# Side-chain changes at the interface between a nanobody and an Actinomycetes antitoxin-like protein

The target was an antitoxin Xre/MbcA/ParS-like toxin-binding domain-containing protein from Actinomycetes, possibly a single domain of it, with the sequence: MRWRARSAAEALGGWPGLAGVLKVSDSRLARWIEGEDSLDAENVRAIVDLEYVVARTRLLWGDDETVNLWLNGRNAFLGGARPIDAIMTRGVFPVIDALDQEMAGAFA

The starting binder was a nanobody (VHH) of 116 residues: QLQLVESGGGLVQAGGSMRLSCAASGTIALYIMGWHRQAPGKQRELVAKILGGITEYDDSVKGRFTISRDNTKNTVYLQMNSLKVEDTAVYYCAAYDVTRVRETYWGQGTQVTVSS

Predicted complex (target, then binder):
Amino acid sequence: MRWRARSAAEALGGWPGLAGVLKVSDSRLARWIEGEDSLDAENVRAIVDLEYVVARTRLLWGDDETVNLWLNGRNAFLGGARPIDAIMTRGVFPVIDALDQEMAGAFA
Amino acid sequence: QLQLVESGGGLVQAGGSMRLSCAASGTIALYIMGWHRQAPGKQRELVAKILGGITEYDDSVKGRFTISRDNTKNTVYLQMNSLKVEDTAVYYCAAYDVTRVRETYWGQGTQVTVSS
């Protein structure tokens, strides 16, 4: 689990970026990483979902800065939501679908 | 405004090869880049598009044309092999913004003429 959190954090601006997305304090995230605290099941699930999308988009772009830019940009296929926020509220499928729709709709 | 400039077009014999280049005025990382072509008297048609490492091709060019990109040079390429007379067209580079404005930016075009 900690390797998934590290992988996601690297694309999100480090541990502070991950903590912000999870809406937990930096100190609570640090204690969880050290085994001194726990995250609820929803935050654990969110880490898995974040890492899945980060890994998928890394394969596409090969550059964490570009991945981060896409995750934080408003997306019309998500009703104007940022992909990063949609992962947290809607899960991975709508976000991957948004990427596929971008490709399918380009130059249509 | 992203500006796109095509180069590399010209006259080539059927069966030959040619590579088109498209230089962009800024980063292309978050654009879907594409090549279109317009033959005389015909509508402009999509030839190929690329987002990161994902490519799609029109059936008429599959196996003969390859789109690629170099983000460090902000440049997109179209390698055209086994050229046919029906590939004769003006080839346009295009960029589609996947994040914000949903706008398409076009280059000026470069003529490709395939002689038999």
């Amino acid at each position: 689990m900690r390797w998934r959190a590290r992988s996601a954090a690297e694309a999100l601006g480090g541990w502070p970026g991950l903590a912000g997305v999870l809406k937990v304090s930096d100190s609570r995230l640090a204690r969880w990483i050290e085994g001194e605290d726990s995250l609820d099941a929803e935050n654990v699930r969110a880490i898995v979902d974040l890492e899945y999308v980060v890994a998928r988009t890394r394969l596409l772009w090969g550059d964490d800065e570009t991945v981060n830019l896409w995750l934080n940009g408003r997306n019309a296929f998500l009703g104007g939501a940022r992909p990063i926020d949609a992962i947290m509220t809607r899960g991975v499928f709508p976000v991957i679908d948004a990427l596929d729709q971008e490709m399918a709709g380009a130059f249509a | 405004q992203l500006q796109l400039v095509e180069s590399g077009g010209g006259l080539v014999q059927a069966g030959g090869s040619m590579r088109l280049s498209c230089a962009a005025s800024g980063t292309i990382a978050l654009y879907i880049m594409g090549w279109h072509r317009q033959a005389p008297g015909k509508q402009r048609e999509l030839v190929a598009k690329i987002l990161g490492g994902i490519t799609e091709y029109d059936d008429s060019v599959k196996g003969r044309f390859t789109i690629s990109r170099d983000n460090t040079k902000n440049t997109v390429y179209l390698q055209m092999n086994s050229l046919k007379v029906e590939d004769t067209a003006v080839y346009y580079c295009a960029a589609y913004d996947v994040t914000r404005v949903r706008e398409t930016y076009w280059g000026q075009g470069t003529q490709v003429t395939v002689s038999s």

Residues are numbered sequentially along each chain, without an antibody numbering scheme. The site on the target comprised a largely hydrophobic helical patch (L60, W61, T66, L69 and W70), a loop from R74 to G80, and a helix carrying E102 and M103 that led into A106 and F107. In the starting design, CDR1 lay against the helical patch and the stretch from E102 to F107, CDR2 reached from L60 to F107, and CDR3 met A76, E102, A106 and F107. Framework residues H36 and L46 of the binder also touched target F107.

All structures and outcomes were computed, so statements about binding describe the predicted quality of the interface and rest on no experiment. At each step a script altered the parent sequence, meaning the best design up to that point, and the variant was compared with it.

## 1. I32→F/K49→W

The double change I32→F/K49→W was predicted to impair binding. In the parent sequence, I32 of CDR1 rested against target E102, M103, A106 and F107, while K49 of CDR2 hydrogen-bonded to the target backbone at M103, A104 and A106. The variant could not be placed reliably on the target. Two aromatic rings may have crowded this region, but their effects could not be separated.

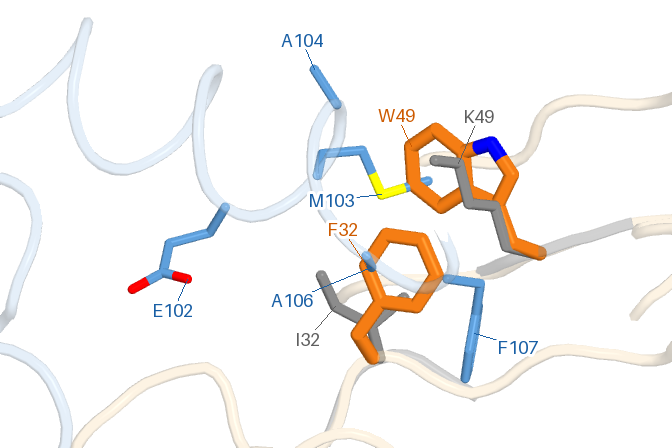
Binder I32→F/K49→W overlaid on the parent's pose, with old side chains in gray, new ones in orange, and target E102, M103, A104, A106 and F107 in blue. In every panel, a dashed line is a polar contact in that particular model; only those that persist from model to model count as bonds in the text.

## 2. K49→M

With K49→M alone, predicted affinity decreased. The lysine had lain along target M103 and F107 while bonding to the backbone at the end of the helix, and without it no dependable binding mode emerged. Methionine is similarly long and flexible but lacks the ammonium group, which suggested that the exposed carbonyls of the helix end favored a positively charged hydrogen-bond donor.

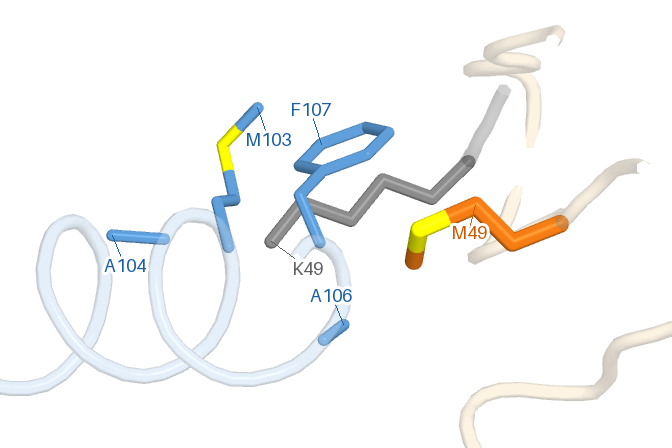
Binder K49→M beside target M103, A104, A106 and F107.

## 3. G52→F

The CDR2 change G52→F ranked worse. Glycine had only grazed target L60 and W61, and the phenylalanine variant had no well-defined position on the target. Although those hydrophobic neighbors might seem to invite a ring, there may have been no room for one, or the turn may have needed the backbone freedom of glycine.

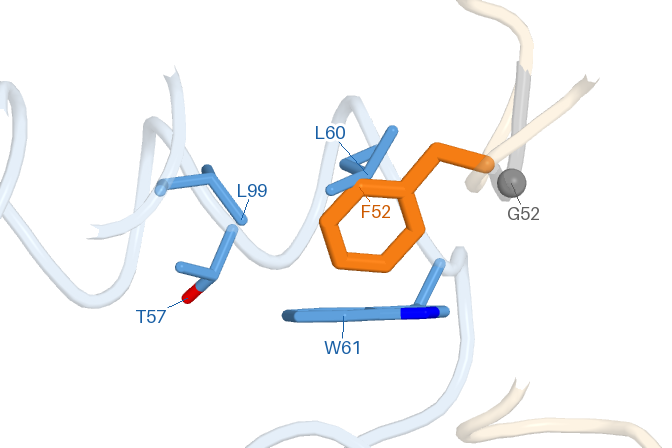
Binder G52→F overlaid on the parent's pose, near target T57, L60, W61 and L99.

## 4. A95→V/R102→L

Changing CDR3 by A95→V/R102→L was expected to reduce affinity. Binder A95 had made marginal contact with target F107, and binder R102 had leaned on target A76. The new complex was too uncertain for its contacts to be read. Either added bulk at the base of CDR3 or the loss of a long polar side chain could have been responsible.

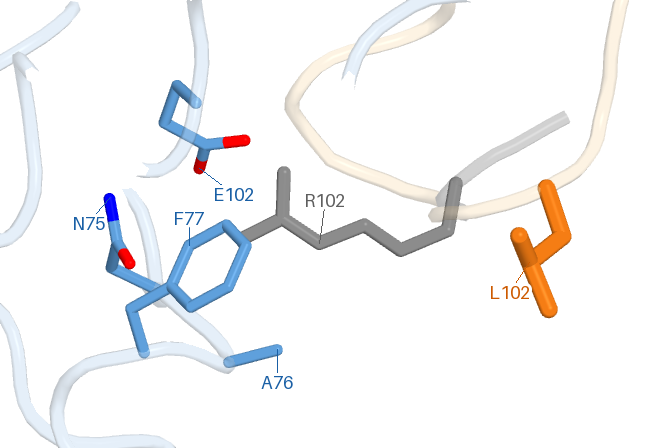
Binder R102→L overlaid on the parent's pose, with target N75, A76, F77 and E102.

## 5. A29→Y

Predicted affinity decreased with A29→Y in CDR1. The alanine had formed a hydrogen bond to target W61 through its backbone, whereas the tyrosine variant found no convincing placement. Tyrosine could in principle make the same bond, so its bulk may have kept the loop from approaching closely. The starting design remained the parent sequence.

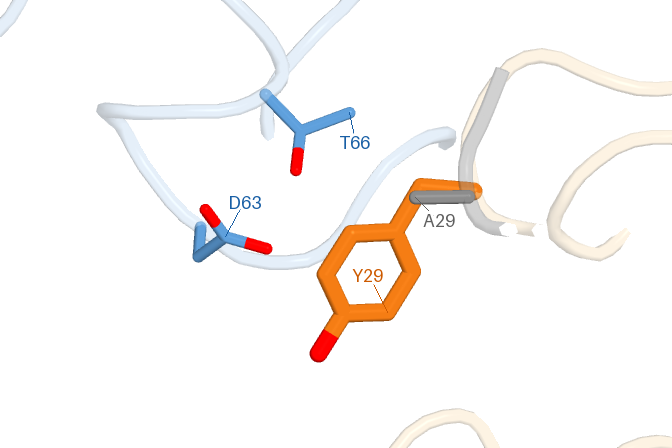
Binder A29→Y near target D63 and T66.

## 6. G53→A/R100→Y

The pair G53→A/R100→Y was predicted to improve binding. In CDR2, A53 kept the main-chain hydrogen bond that glycine had made with target L60. In CDR3, R100 had only brushed target R74, but Y100 formed a backbone-to-backbone hydrogen bond with it and packed against R74, A76 and G80. Elsewhere, binder Y96 gained contact with target G105, and binder K49 lost its bond to target A104.

Replacing a positive charge near a target arginine with an aromatic ring plausibly let the two loops settle together, although a contribution from A53 could not be excluded. Both changes were carried forward.

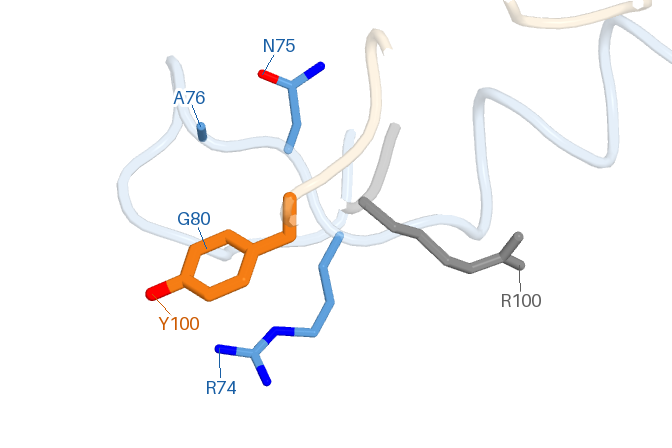
Binder R100→Y with target R74, N75, A76 and G80.

## 7. G52→L

Against the new parent sequence, G52→L ranked far worse. The light contact of glycine with target L60 and W61 gave way to a complex that could not be modelled with confidence. An aliphatic side chain had now fared poorly here as well as an aromatic one, which pointed to a constraint of space or backbone shape.

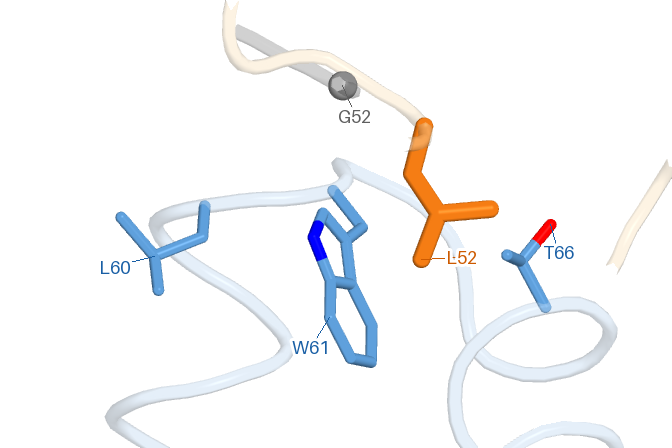
Binder G52→L near target L60, W61 and T66.

## 8. G52→V

The smaller substitution G52→V was expected to reduce affinity. Valine did pack against target W61, which glycine had scarcely reached, but binder L30 lost its own contact with that tryptophan. A side chain at position 52 thus appeared to gain its contact at the expense of CDR1.

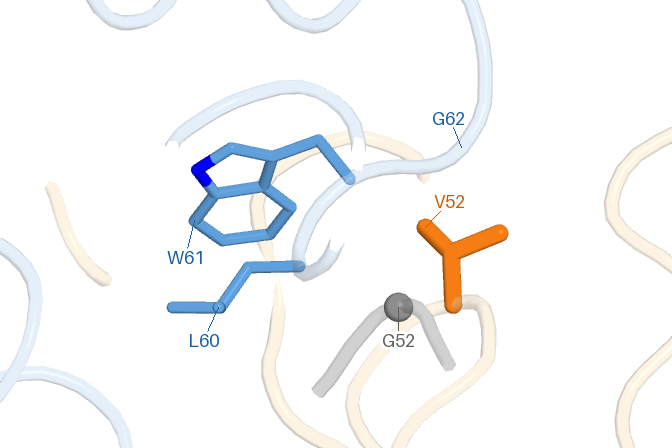
Binder G52→V beside target L60, W61 and G62.

## 9. G52→I/I54→H

Predicted affinity decreased sharply with G52→I/I54→H. Binder I54 had supplied hydrophobic contact with target L60 and M103, and the variant yielded no trustworthy arrangement. The loss of G52 was a likely cause given the earlier steps, while a more polar histidine between leucine and methionine may have added to the penalty.

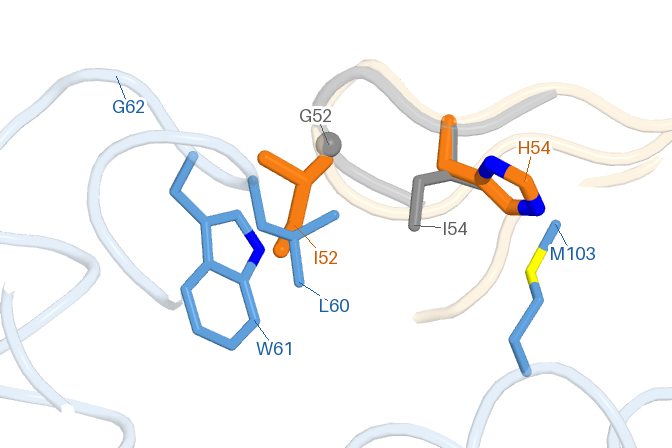
Binder G52→I/I54→H overlaid on the parent's pose, with target L60, W61, G62 and M103.

## 10. E103→K/T104→S

The CDR3 pair E103→K/T104→S was expected to enhance affinity. Neither glutamate nor lysine at binder position 103 touched the target consistently. Serine only skimmed target F107, against which threonine had packed, and binder L46 also lost contact with that ring. The contacts therefore did not explain the gain, which might have come from altered charge or loop conformation. Both changes entered the parent sequence.

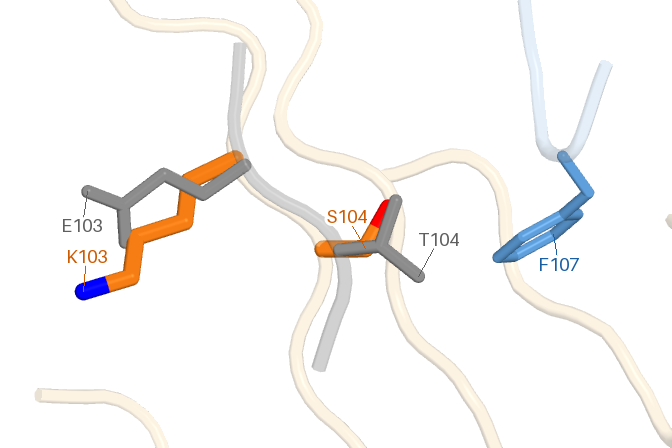
Binder E103→K/T104→S with target F107.

## 11. I32→F/V98→I

The variant I32→F/V98→I ranked worse. Binder F32 kept the contacts of isoleucine with target E102, M103 and A106 and added L60 and W61, while I98 met target W61 and E102 as valine had. Binder L46 regained target F107. However, binder K49 lost both its hydrogen bond and its packing with target M103, and binder L51 parted from target L60. The larger ring may have displaced its neighbors, though I32→F was never tested alone.

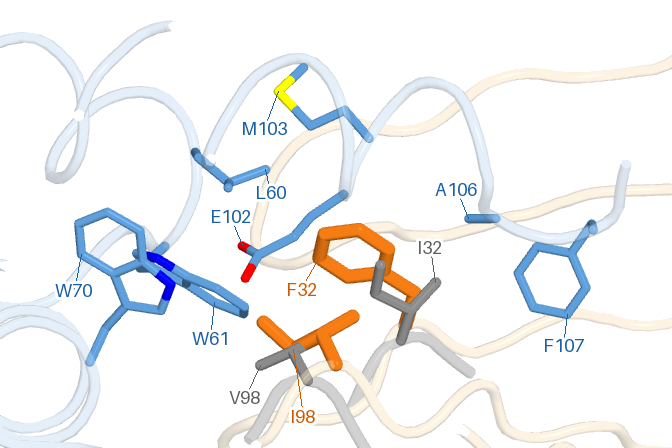
Binder I32→F/V98→I among target L60, W61, E102, M103 and A106.

## 12. T99→E

In CDR3, T99→E was predicted to impair binding. Like threonine, glutamate made only glancing contact with target R74, so the opposite charges formed no steady salt bridge. Meanwhile, binder R102 lost its packing against target A76 and the hydrogen bond it had by then formed with N75. The change may have disturbed how CDR3 lay along the target loop.

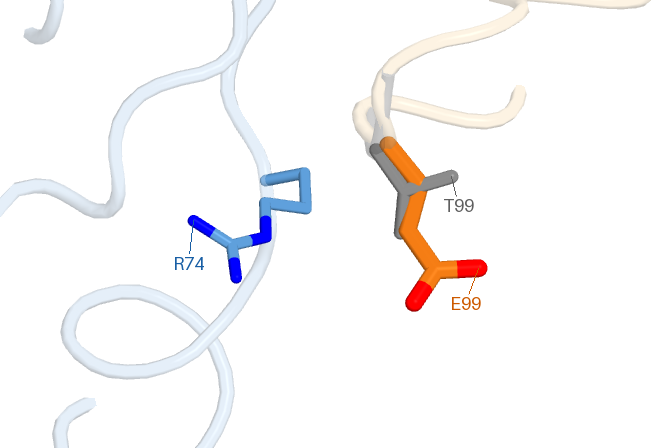
Binder T99→E near target R74.

## 13. E56→Q

Predicted affinity decreased with the conservative CDR2 change E56→Q. Glutamate had rested on target M103, whereas glutamine hardly reached it. Because the two are nearly the same size, the negative charge may have helped to position this side chain or its neighbors.

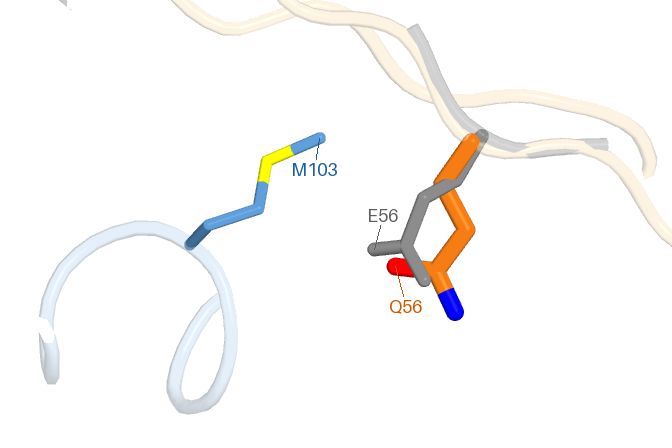
Binder E56→Q beside target M103.

## 14. G34→Q/G52→S

Together, G34→Q/G52→S were expected to reduce affinity greatly. Binder S52 packed against target W61 and hydrogen-bonded to its backbone, while Q34 in CDR1 lost the faint contact glycine had made with target F107. The nanobody shifted on the target: its L51 and I54 now met F107, its H36 left that ring, and target M103 lost both the packing of binder I32 and the bond from binder K49. The new hydrogen bond apparently could not offset this rearrangement, which either change might have caused.

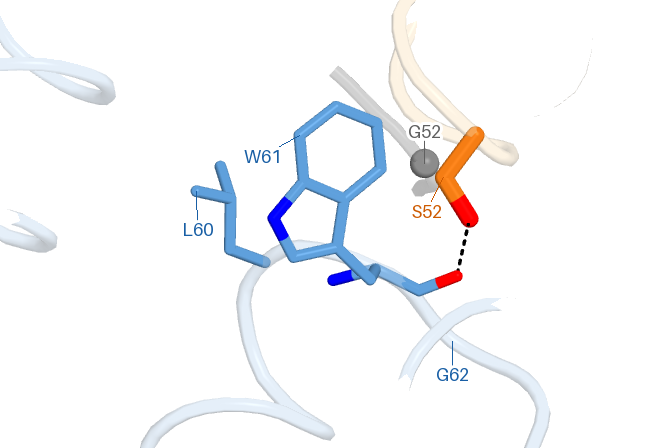
Binder G52→S with target L60, W61 and G62.

## 15. L51→F

The CDR2 change L51→F ranked worse. Phenylalanine retained the contacts of leucine with target L60, W61, E102 and M103 and extended to target L99, and binder A29 and L30 gained contact with target T66. In CDR3, however, Y96 lost target G105, V98 lost target W61, and R102 lost its bond to target N75. Accommodating the ring may have loosened CDR3.

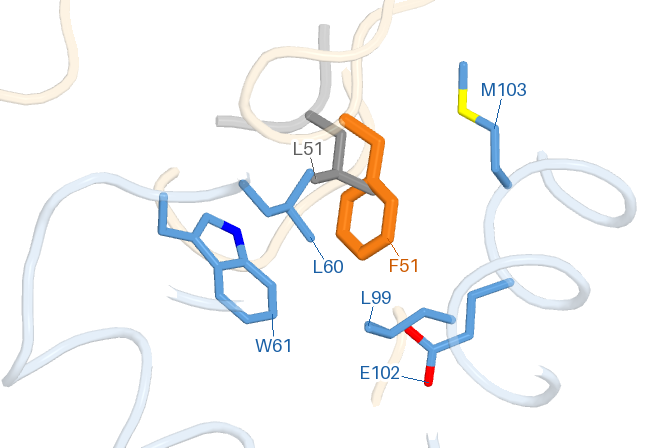
Binder L51→F among target L60, W61, L99, E102 and M103.

## 16. L51→Q

At the same position, L51→Q was predicted to improve binding and was retained. Glutamine stayed against target L60, W61 and M103 but no longer packed against E102. Binder Y100 lost target A76, and binder R102 lost both target F77 and its bond to N75. These losses did not account for the gain. One possibility was that a slender, flexible side chain with a polar tip fitted here more easily than a branched or aromatic one.

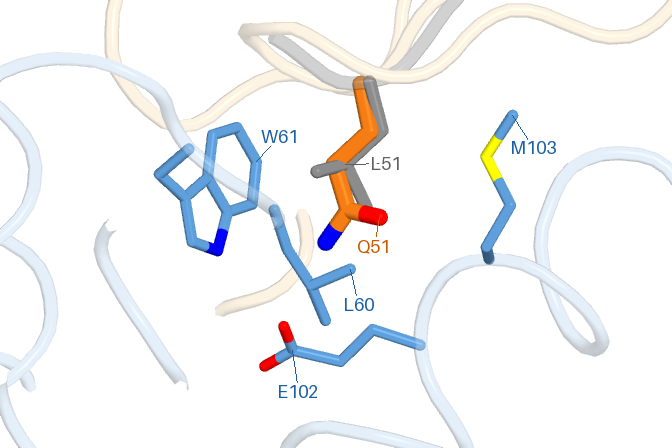
Binder L51→Q among target L60, W61, E102 and M103.

## The resulting design and the preferences of the site

The best design carried L51→Q/G53→A/R100→Y/E103→K/T104→S: QLQLVESGGGLVQAGGSMRLSCAASGTIALYIMGWHRQAPGKQRELVAKIQGAITEYDDSVKGRFTISRDNTKNTVYLQMNSLKVEDTAVYYCAAYDVTYVRKSYWGQGTQVTVSS

It ranked far better than the starting design, although its predicted interface was only moderately confident.

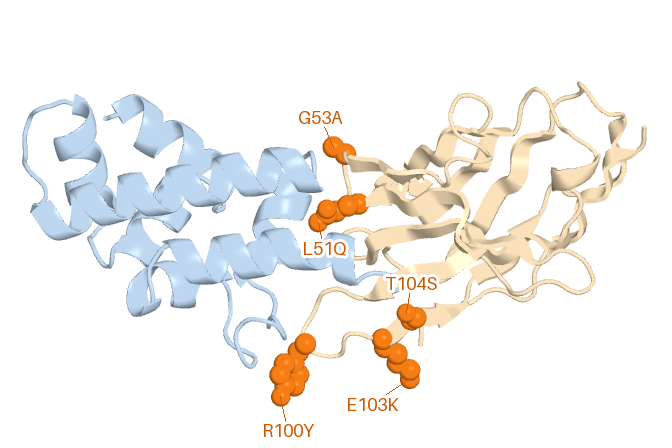
The whole final complex, with the target in pale blue, the binder in pale orange, and side chains that differ from the start as orange spheres.

The predictions favored a binder that surrounded target F107 with H36, K49, A94 and Y96, with the lysine also donating hydrogen bonds to the target backbone at M103 and A106. Across the helical surfaces they favored moderately sized aliphatic residues at binder positions 30, 32, 54 and 98, glutamine at 51, and glutamate at 56. Backbone hydrogen bonds tied binder A53 to target L60 and binder Y100 to target R74, with the tyrosine also packing along the target loop. The preference for A53 and Y100 was shown only for the pair, as was that for binder K103 and S104.

The predictions most consistently disfavored replacing binder G52. They also ran against removing the charge of K49 or E56, placing glutamate at 99, and introducing aromatic bulk at 29 or 51, and possibly at 32. Added contacts often came at the cost of existing ones, so this site was predicted to prefer side chains that fitted without displacing their neighbors.